Editing a helical minibinder against a DUF4440 domain protein

The binder covers a mixed surface on a DUF4440 domain-containing protein from Cytophagales: a stretch of strands bearing a tryptophan and small polar residues, with neighboring loops rich in arginine and lysine.

Target sequence: MKRHHFLWGVWGLLFALSTPTWAQTAAQKDQQAIMAQARAFSKAFVAKDTEKIVSFYTKDASIFPNRTKIMQGHEAIRKYWSFNAQVAHLEHKLMPEKIEIVGTTAYDYGYYKGKTQRQGKQASSWQGKYVVVWKKVQGVWKMHLDIWNSVKQ

Starting binder: QELSEDEEAELDALSEELRSMAYELLDEIEQAKNNGNFGESYQDMKEYKEEIEELAEKIKSKYGGNPEADSVLEEVDEDLKEIDELLEEMEQ

Structure prediction before any mutation:
């Protein structure tokens, strides 16, 4: 009596062995989404687009500007991000150093830099550091807590 | 006299820092005006203005007479006058 010895598919093993590195973890996707939001924020700053900037914040977000009280909510944040027409925004970049994802919350810290020019003056380059707590709201990562301060040259 | 390569680098860094501080304070005064928090920030803004003045004096003491140093000091002196006027007008 002959026995059957082909109970496993070579196809399955070959497929498993050839699995590429294309798969992303949920954390990697969230990190990429947060970095895309940070780039879009910088673009909105250069464009002096106050309403776009406000849209990056949760409705009950808090910002922590230097030398002032904590400012909370979109109305206060809109007032903060109101721009001087006589100042050109030449560059802005958020440079995340670490982003830690915990479910629908993320802890992001890093550096920022920018370049602005007042009409009739030389351009000013400036830089600092930040911590942002992000929250994922209806599939979109938004800034919930945002604190920053300048770093000397 | 000509500055050494190291002195030129130092002057460039200090000049950039000084411009950045003056810009930051002017921007902060504008933000305080827009958000109605000016009175609460007044003392902290005065203290930062003093830091700007200290750095300007450092540059003047070490590099005064150099055309680049004198140029940034003149630019920032105009900024400091504007800062003073704004702080005085907006004091509550």
């Amino acid at each position: 009596m002959k026995r059957h010895h082909f109970l496993w598919g070579v196809w399955g093993l070959l497929f498993a062995l050839s699995t590429p590195t294309w798969a992303q973890t949920a954390a990697q996707k969230d990190q990429q989404a947060i970095m895309a939001q940070a780039r879009a924020f910088s673009k909105a700053f250069v464009a002096k687009d106050t309403e776009k900037i406000v849209s990056f914040y949760t409705k009950d977000a808090s910002i922590f500007p230097n030398r002032t009280k904590i400012m909370q909510g979109h109305e206060a944040i809109r007032k903060y991000w109101s721009f001087n027409a006589q100042v050109a925004h030449l560059e802005h970049k958020l440079m995340p150093e670490k982003i830690e994802i915990v479910g629908t919350t993320a802890y992001d810290y890093g550096y920022y830099k920018g370049k602005t020019q007042r009409q009739g003056k030389q351009a000013s380059s400036w830089q600092g550091k930040y911590v942002v707590v992000w929250k994922k709201v209806q599939g979109v990562w938004k800034m919930h807590l945002d604190i920053w301060n300048s770093v000397k040259q | 006299q000509e500055l050494s390569e190291d002195e030129e680098a130092e002057l460039d860094a200090l000049s950039e820092e000084l411009r950045s501080m003056a810009y930051e304070l002017l921007d902060e005064i504008e933000q305080a005006k827009n958000n109605g928090n000016f009175g609460e920030s007044y003392q902290d803004m005065k203290e930062y203005k003093e830091e700007i003045e200290e750095l300007a004096e450092k540059i003047k003491s070490k590099y005064g007479g150099n055309p680049e140093a004198d140029s940034v000091l003149e630019e920032v002196d105009e900024d400091l006058k504007e800062i003073d006027e704004l702080l005085e007008e907006m004091e509550q």

All structures and binding changes here come from computational modelling, not measurement. The binder's first helix runs along the site, the second meets the target's Arg67 loop, and the third faces the target's Arg118 and Lys121. Each mutant is compared with the parent sequence, meaning the best design so far.

The first mutant is M45F, in helix 2, where the binder's Met45 only grazes the target's Arg67. Relative to the parent sequence, predicted binding improves. Phe45 rests against Arg67, probably because a flat ring offers the arginine a broader surface. In helix 1, Arg19 now lies against the target's Gln122, and Ser20 hydrogen-bonds to the backbone of the target's Ser125. M45F is carried forward.

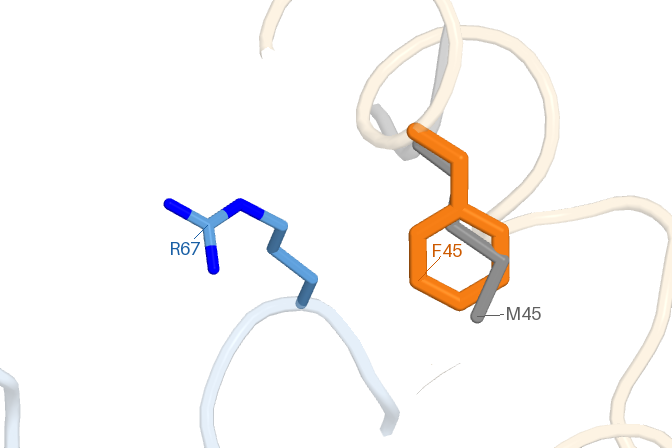
M45F beside the target's Arg67, with the old side chain gray, the new one orange and target residues blue. Each close-up shows one of several predicted models, with close polar atoms joined by dashes; the text follows the consensus of the predictions, so the two can differ.

Y48N+E78D changes the binder's Tyr48, which lies against the target's Arg67, and Glu78, which forms a salt bridge with the target's Lys121. The model reports severely impaired binding and cannot place the mutant reliably. Losing the ring or shortening the acid could each be responsible. The parent stays.

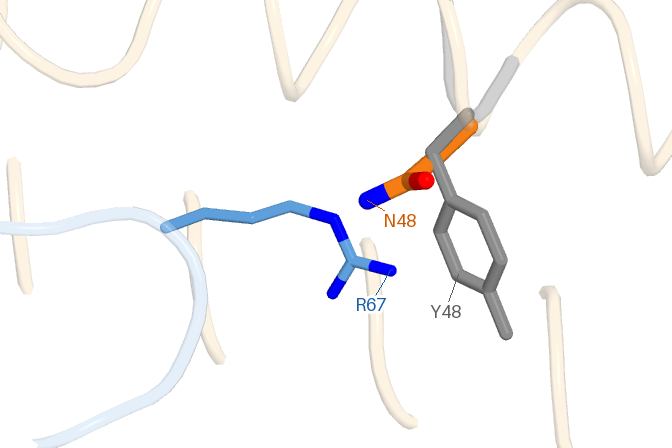
Y48N laid onto the parent's pose, with the target's Arg67.

S20A+L26F alters helix 1, where Ser20 bonds to the target's Ser125 backbone and Leu26 just brushes the target's Arg118. Predicted affinity turns out higher. Ala20 nestles against the target's Trp126 and Phe26 against Arg118, although the binder's Tyr23 loses a hydrogen bond to the target's Thr116 and Glu78 loses its salt bridge. Better packing seems to outweigh the lost polar contacts, but neither edit can be credited alone. Both are kept.

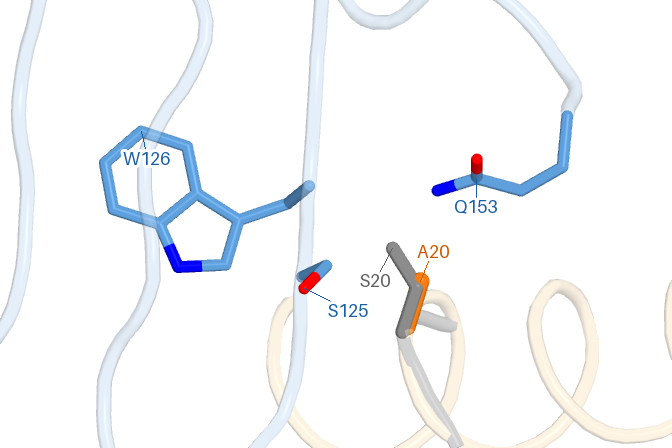
S20A with the target's Ser125, Trp126 and Gln153.

E16L+E75S+E82T replaces three binder glutamates: Glu16 touches the target's Gln153, Glu75 touches its Gln122, and Glu82 pairs with its Arg118. Modelled binding deteriorates sharply, and no dependable pose emerges. Removing so much negative charge opposite a basic surface is a plausible cause, though the individual effects are unknown. The mutant is discarded.

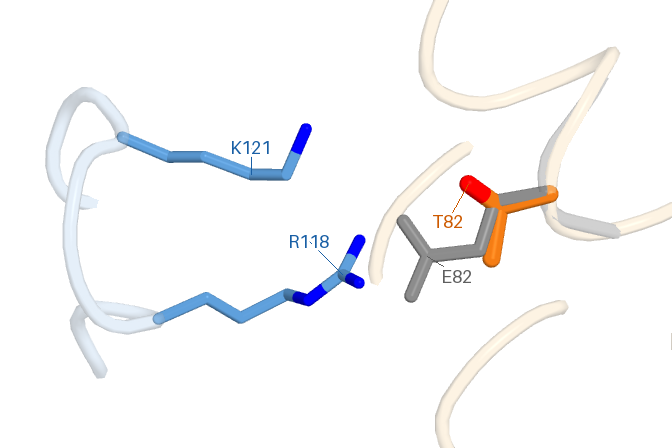
E82T superimposed on the parent's pose, with the target's Arg118 and Lys121.

Y48W enlarges the helix 2 ring that lies against the target's Arg67. The model indicates impaired binding. Trp48 still touches Arg67, but the binder's Glu28 gives up its salt bridge to that arginine and Ser41 its hydrogen bond to the arginine's backbone. Glu28 instead contacts the target's Tyr80, and the binder's Gln31 bonds to the target's Ser82 backbone. The bulkier ring may disturb the arrangement around Arg67, so Tyr48 stays.

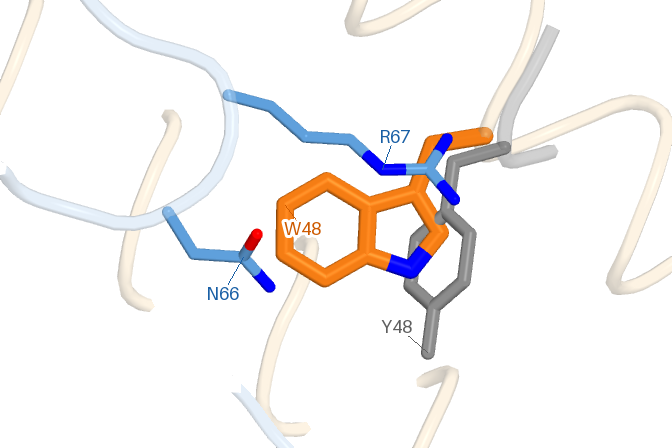
Y48W with the target's Asn66 and Arg67.

E24F replaces a helix 1 glutamate that hydrogen-bonds to the target's Asn66 and Ser150 and forms a salt bridge with its Arg67. Computed affinity turns out far lower, with no trustworthy placement. Phenylalanine can make none of those bonds and probably crowds a polar spot. Glu24 is retained.

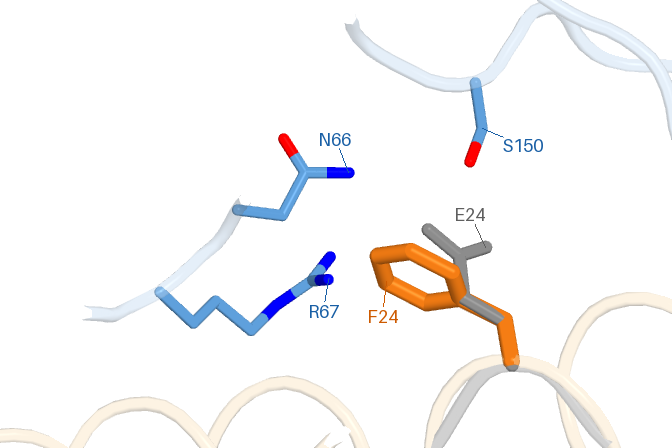
E24F laid onto the parent's pose, with the target's Asn66, Arg67 and Ser150.

D79E lengthens a helix 3 acid that pairs with both Arg118 and Lys121 of the target. Against the parent sequence, predicted binding deteriorates greatly, and the pose becomes uncertain. The charge is unchanged, which suggests that the carboxylate must sit at aspartate's shorter reach. The edit is dropped.

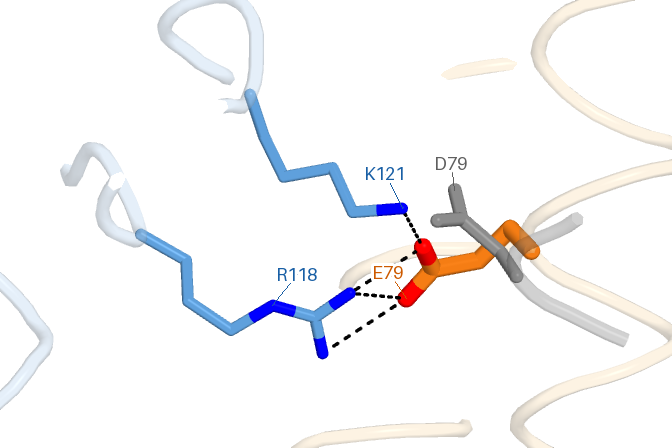
D79E with the target's Arg118 and Lys121.

Y23W changes the helix 1 tyrosine lying across the target's Val87, Thr116, Arg118, Ser124 and Trp126. The model reports improved binding. Trp23 keeps those contacts and adds a hydrogen bond to Thr116. Its indole likely covers this broad patch more fully while supplying a well-placed polar group. Y23W joins the parent sequence.

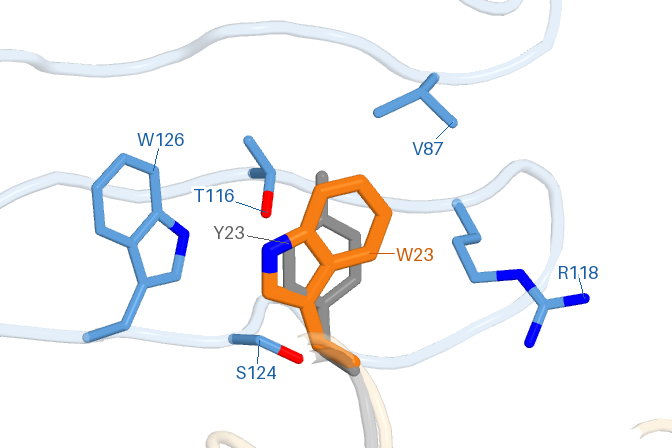
Y23W with the target's Val87, Thr116, Arg118, Ser124 and Trp126.

E17S+E28K+E75Q changes the binder's Glu17, which lies against the target's Lys152 and Gln153, Glu28, which pairs with the target's Arg67, and Glu75, now only skimming the target's Gln122. Predicted affinity comes out much lower, and the model finds no convincing pose. Lys28 could repel Arg67, but the other two lost acids may matter as well. None of these edits is kept.

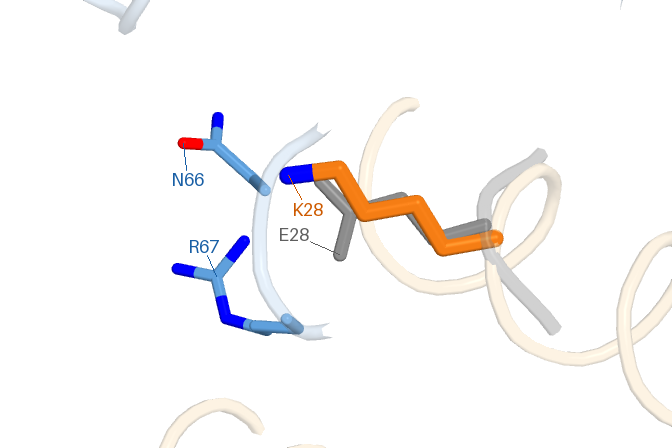
E28K superimposed on the parent's pose, with the target's Asn66 and Arg67.

Y48F removes the hydroxyl from the binder tyrosine beside the target's Arg67. Modelled binding deteriorates steeply relative to the parent sequence. Phe48 still lies against Arg67, so the contacts do not explain the drop. Tyr48 remains.

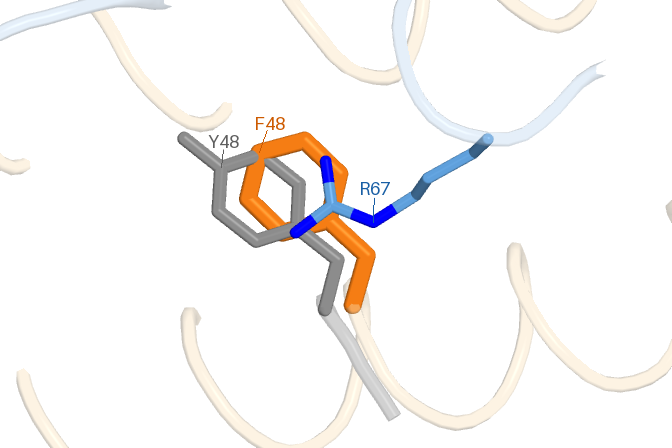
Y48F beside the target's Arg67.

D44K reverses the charge of a helix 2 aspartate touching the target's Arg67. The model indicates heavily impaired binding and settles on no reliable pose. Repulsion between the lysine and the arginine is the likely reason. The parent is unchanged.

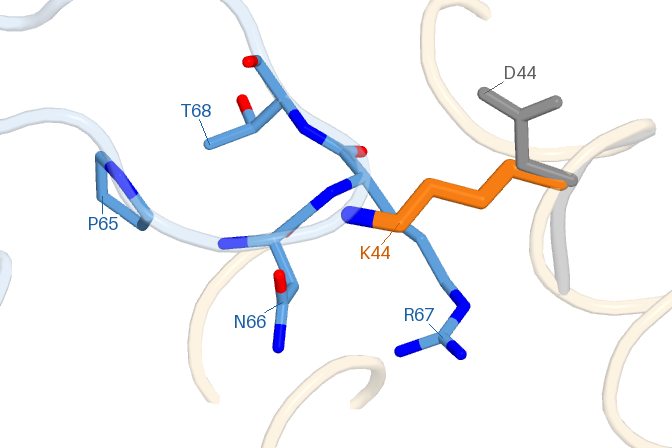
D44K laid onto the parent's pose, with the target's Pro65, Asn66, Arg67 and Thr68.

D79N swaps the binder aspartate bridging the target's Arg118 and Lys121 for a neutral amide of similar size. Expected affinity is far lower, again without a credible placement. Taken with D79E, this suggests that the position needs both negative charge and short length. Asp79 stays.

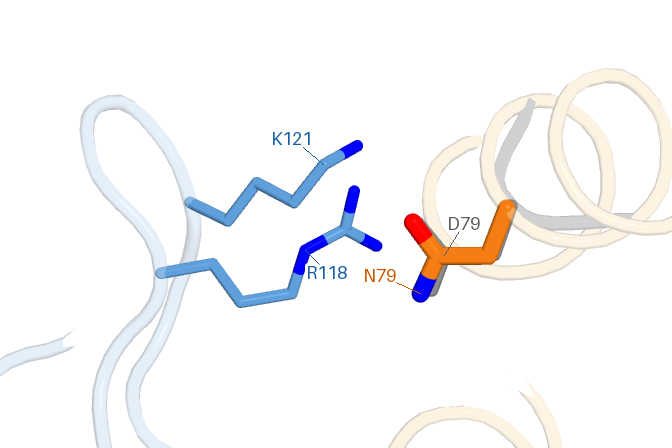
D79N superimposed on the parent's pose, with the target's Arg118 and Lys121.

E40Q+E78A+D79A neutralizes the binder's Glu40, paired with the target's Lys69, Glu78, now in faint contact with the target's Lys121, and Asp79, with its salt bridges to Arg118 and Lys121. Predicted binding deteriorates sharply, leaving the pose in doubt. Given the single edits at that position, losing Asp79 could suffice, so little can be concluded about the other two. The mutant is set aside.

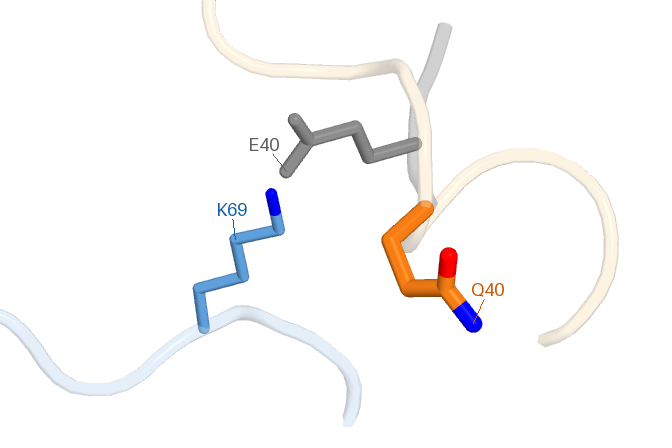
E40Q laid onto the parent's pose, with the target's Lys69.

Q31K+N35V+D44E changes the binder's Gln31, Asn35 and Asp44, which touch the target's Tyr80, Met71 and Arg67, respectively. The model reports improved binding. Lys31 lies against the target's Tyr80 and Trp81, Val35 meets its Met71, Lys79 and Tyr80, and Glu44 keeps an acid against Arg67. The binder's Asn34 also gains a hydrogen bond to the target's Ser82 backbone. Valine and lysine's long hydrocarbon stem plausibly suit this nonpolar, aromatic patch, though the gain cannot be assigned to one edit. All three are carried forward.

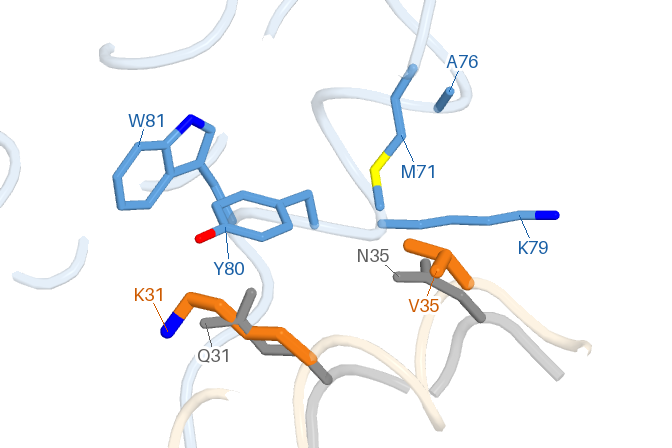
N35V and Q31K with the target's Met71, Ala76, Lys79, Tyr80 and Trp81.

Y48F is now made in this updated parent, where Tyr48 still lies against the target's Arg67. Predicted affinity turns out about the same. Phe48 keeps the contact, as it did before. The hydroxyl's value may depend on neighbors such as binder residue 44, but the contacts do not account for the differing results. Tyr48 is retained.

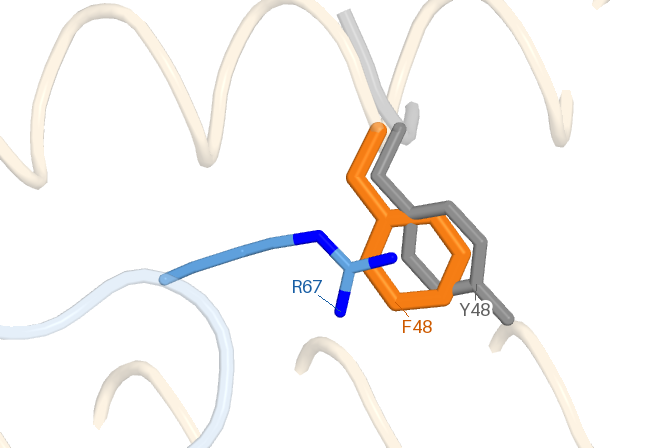
Y48F with the target's Arg67.

The best design overall carries S20A+Y23W+L26F+Q31K+N35V+D44E+M45F. Its predicted binding is far better than that of the start, and its interface is modelled with confidence.

Final binder: QELSEDEEAELDALSEELRAMAWELFDEIEKAKNVGNFGESYQEFKEYKEEIEELAEKIKSKYGGNPEADSVLEEVDEDLKEIDELLEEMEQ

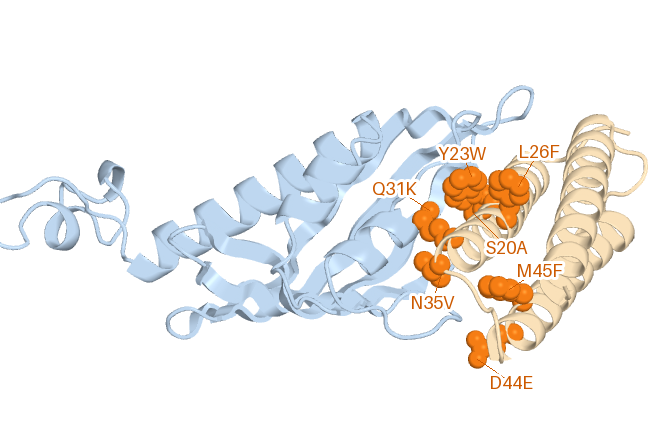
The final complex, with the target pale blue, the binder pale orange and side chains that differ from the start as orange spheres.

The predictions favor a binder that combines close packing with well-placed acids. Helix 1 carries much of the interface, with tryptophan at 23 over the target's strands and glutamate at 24 facing the target's Ser150. Edits favored only in combination put alanine at 20 against the target's Trp126, phenylalanine at 26 against its Arg118, and lysine at 31 and valine at 35 around its Tyr80.

Around the target's Arg67, the model prefers phenylalanine at binder position 45, tyrosine at 48 and an acid at 44, with Glu28 supplying a salt bridge. Opposite the target's Arg118 and Lys121, it favors aspartate specifically at binder position 79, accompanied by Glu82. The predictions argue against positive charge near Arg67, phenylalanine at 24, tryptophan at 48, lengthening or neutralizing Asp79, and removing several interface acids at once. Phenylalanine at 48 is tolerated in only one of the two backgrounds tried and brings no predicted gain.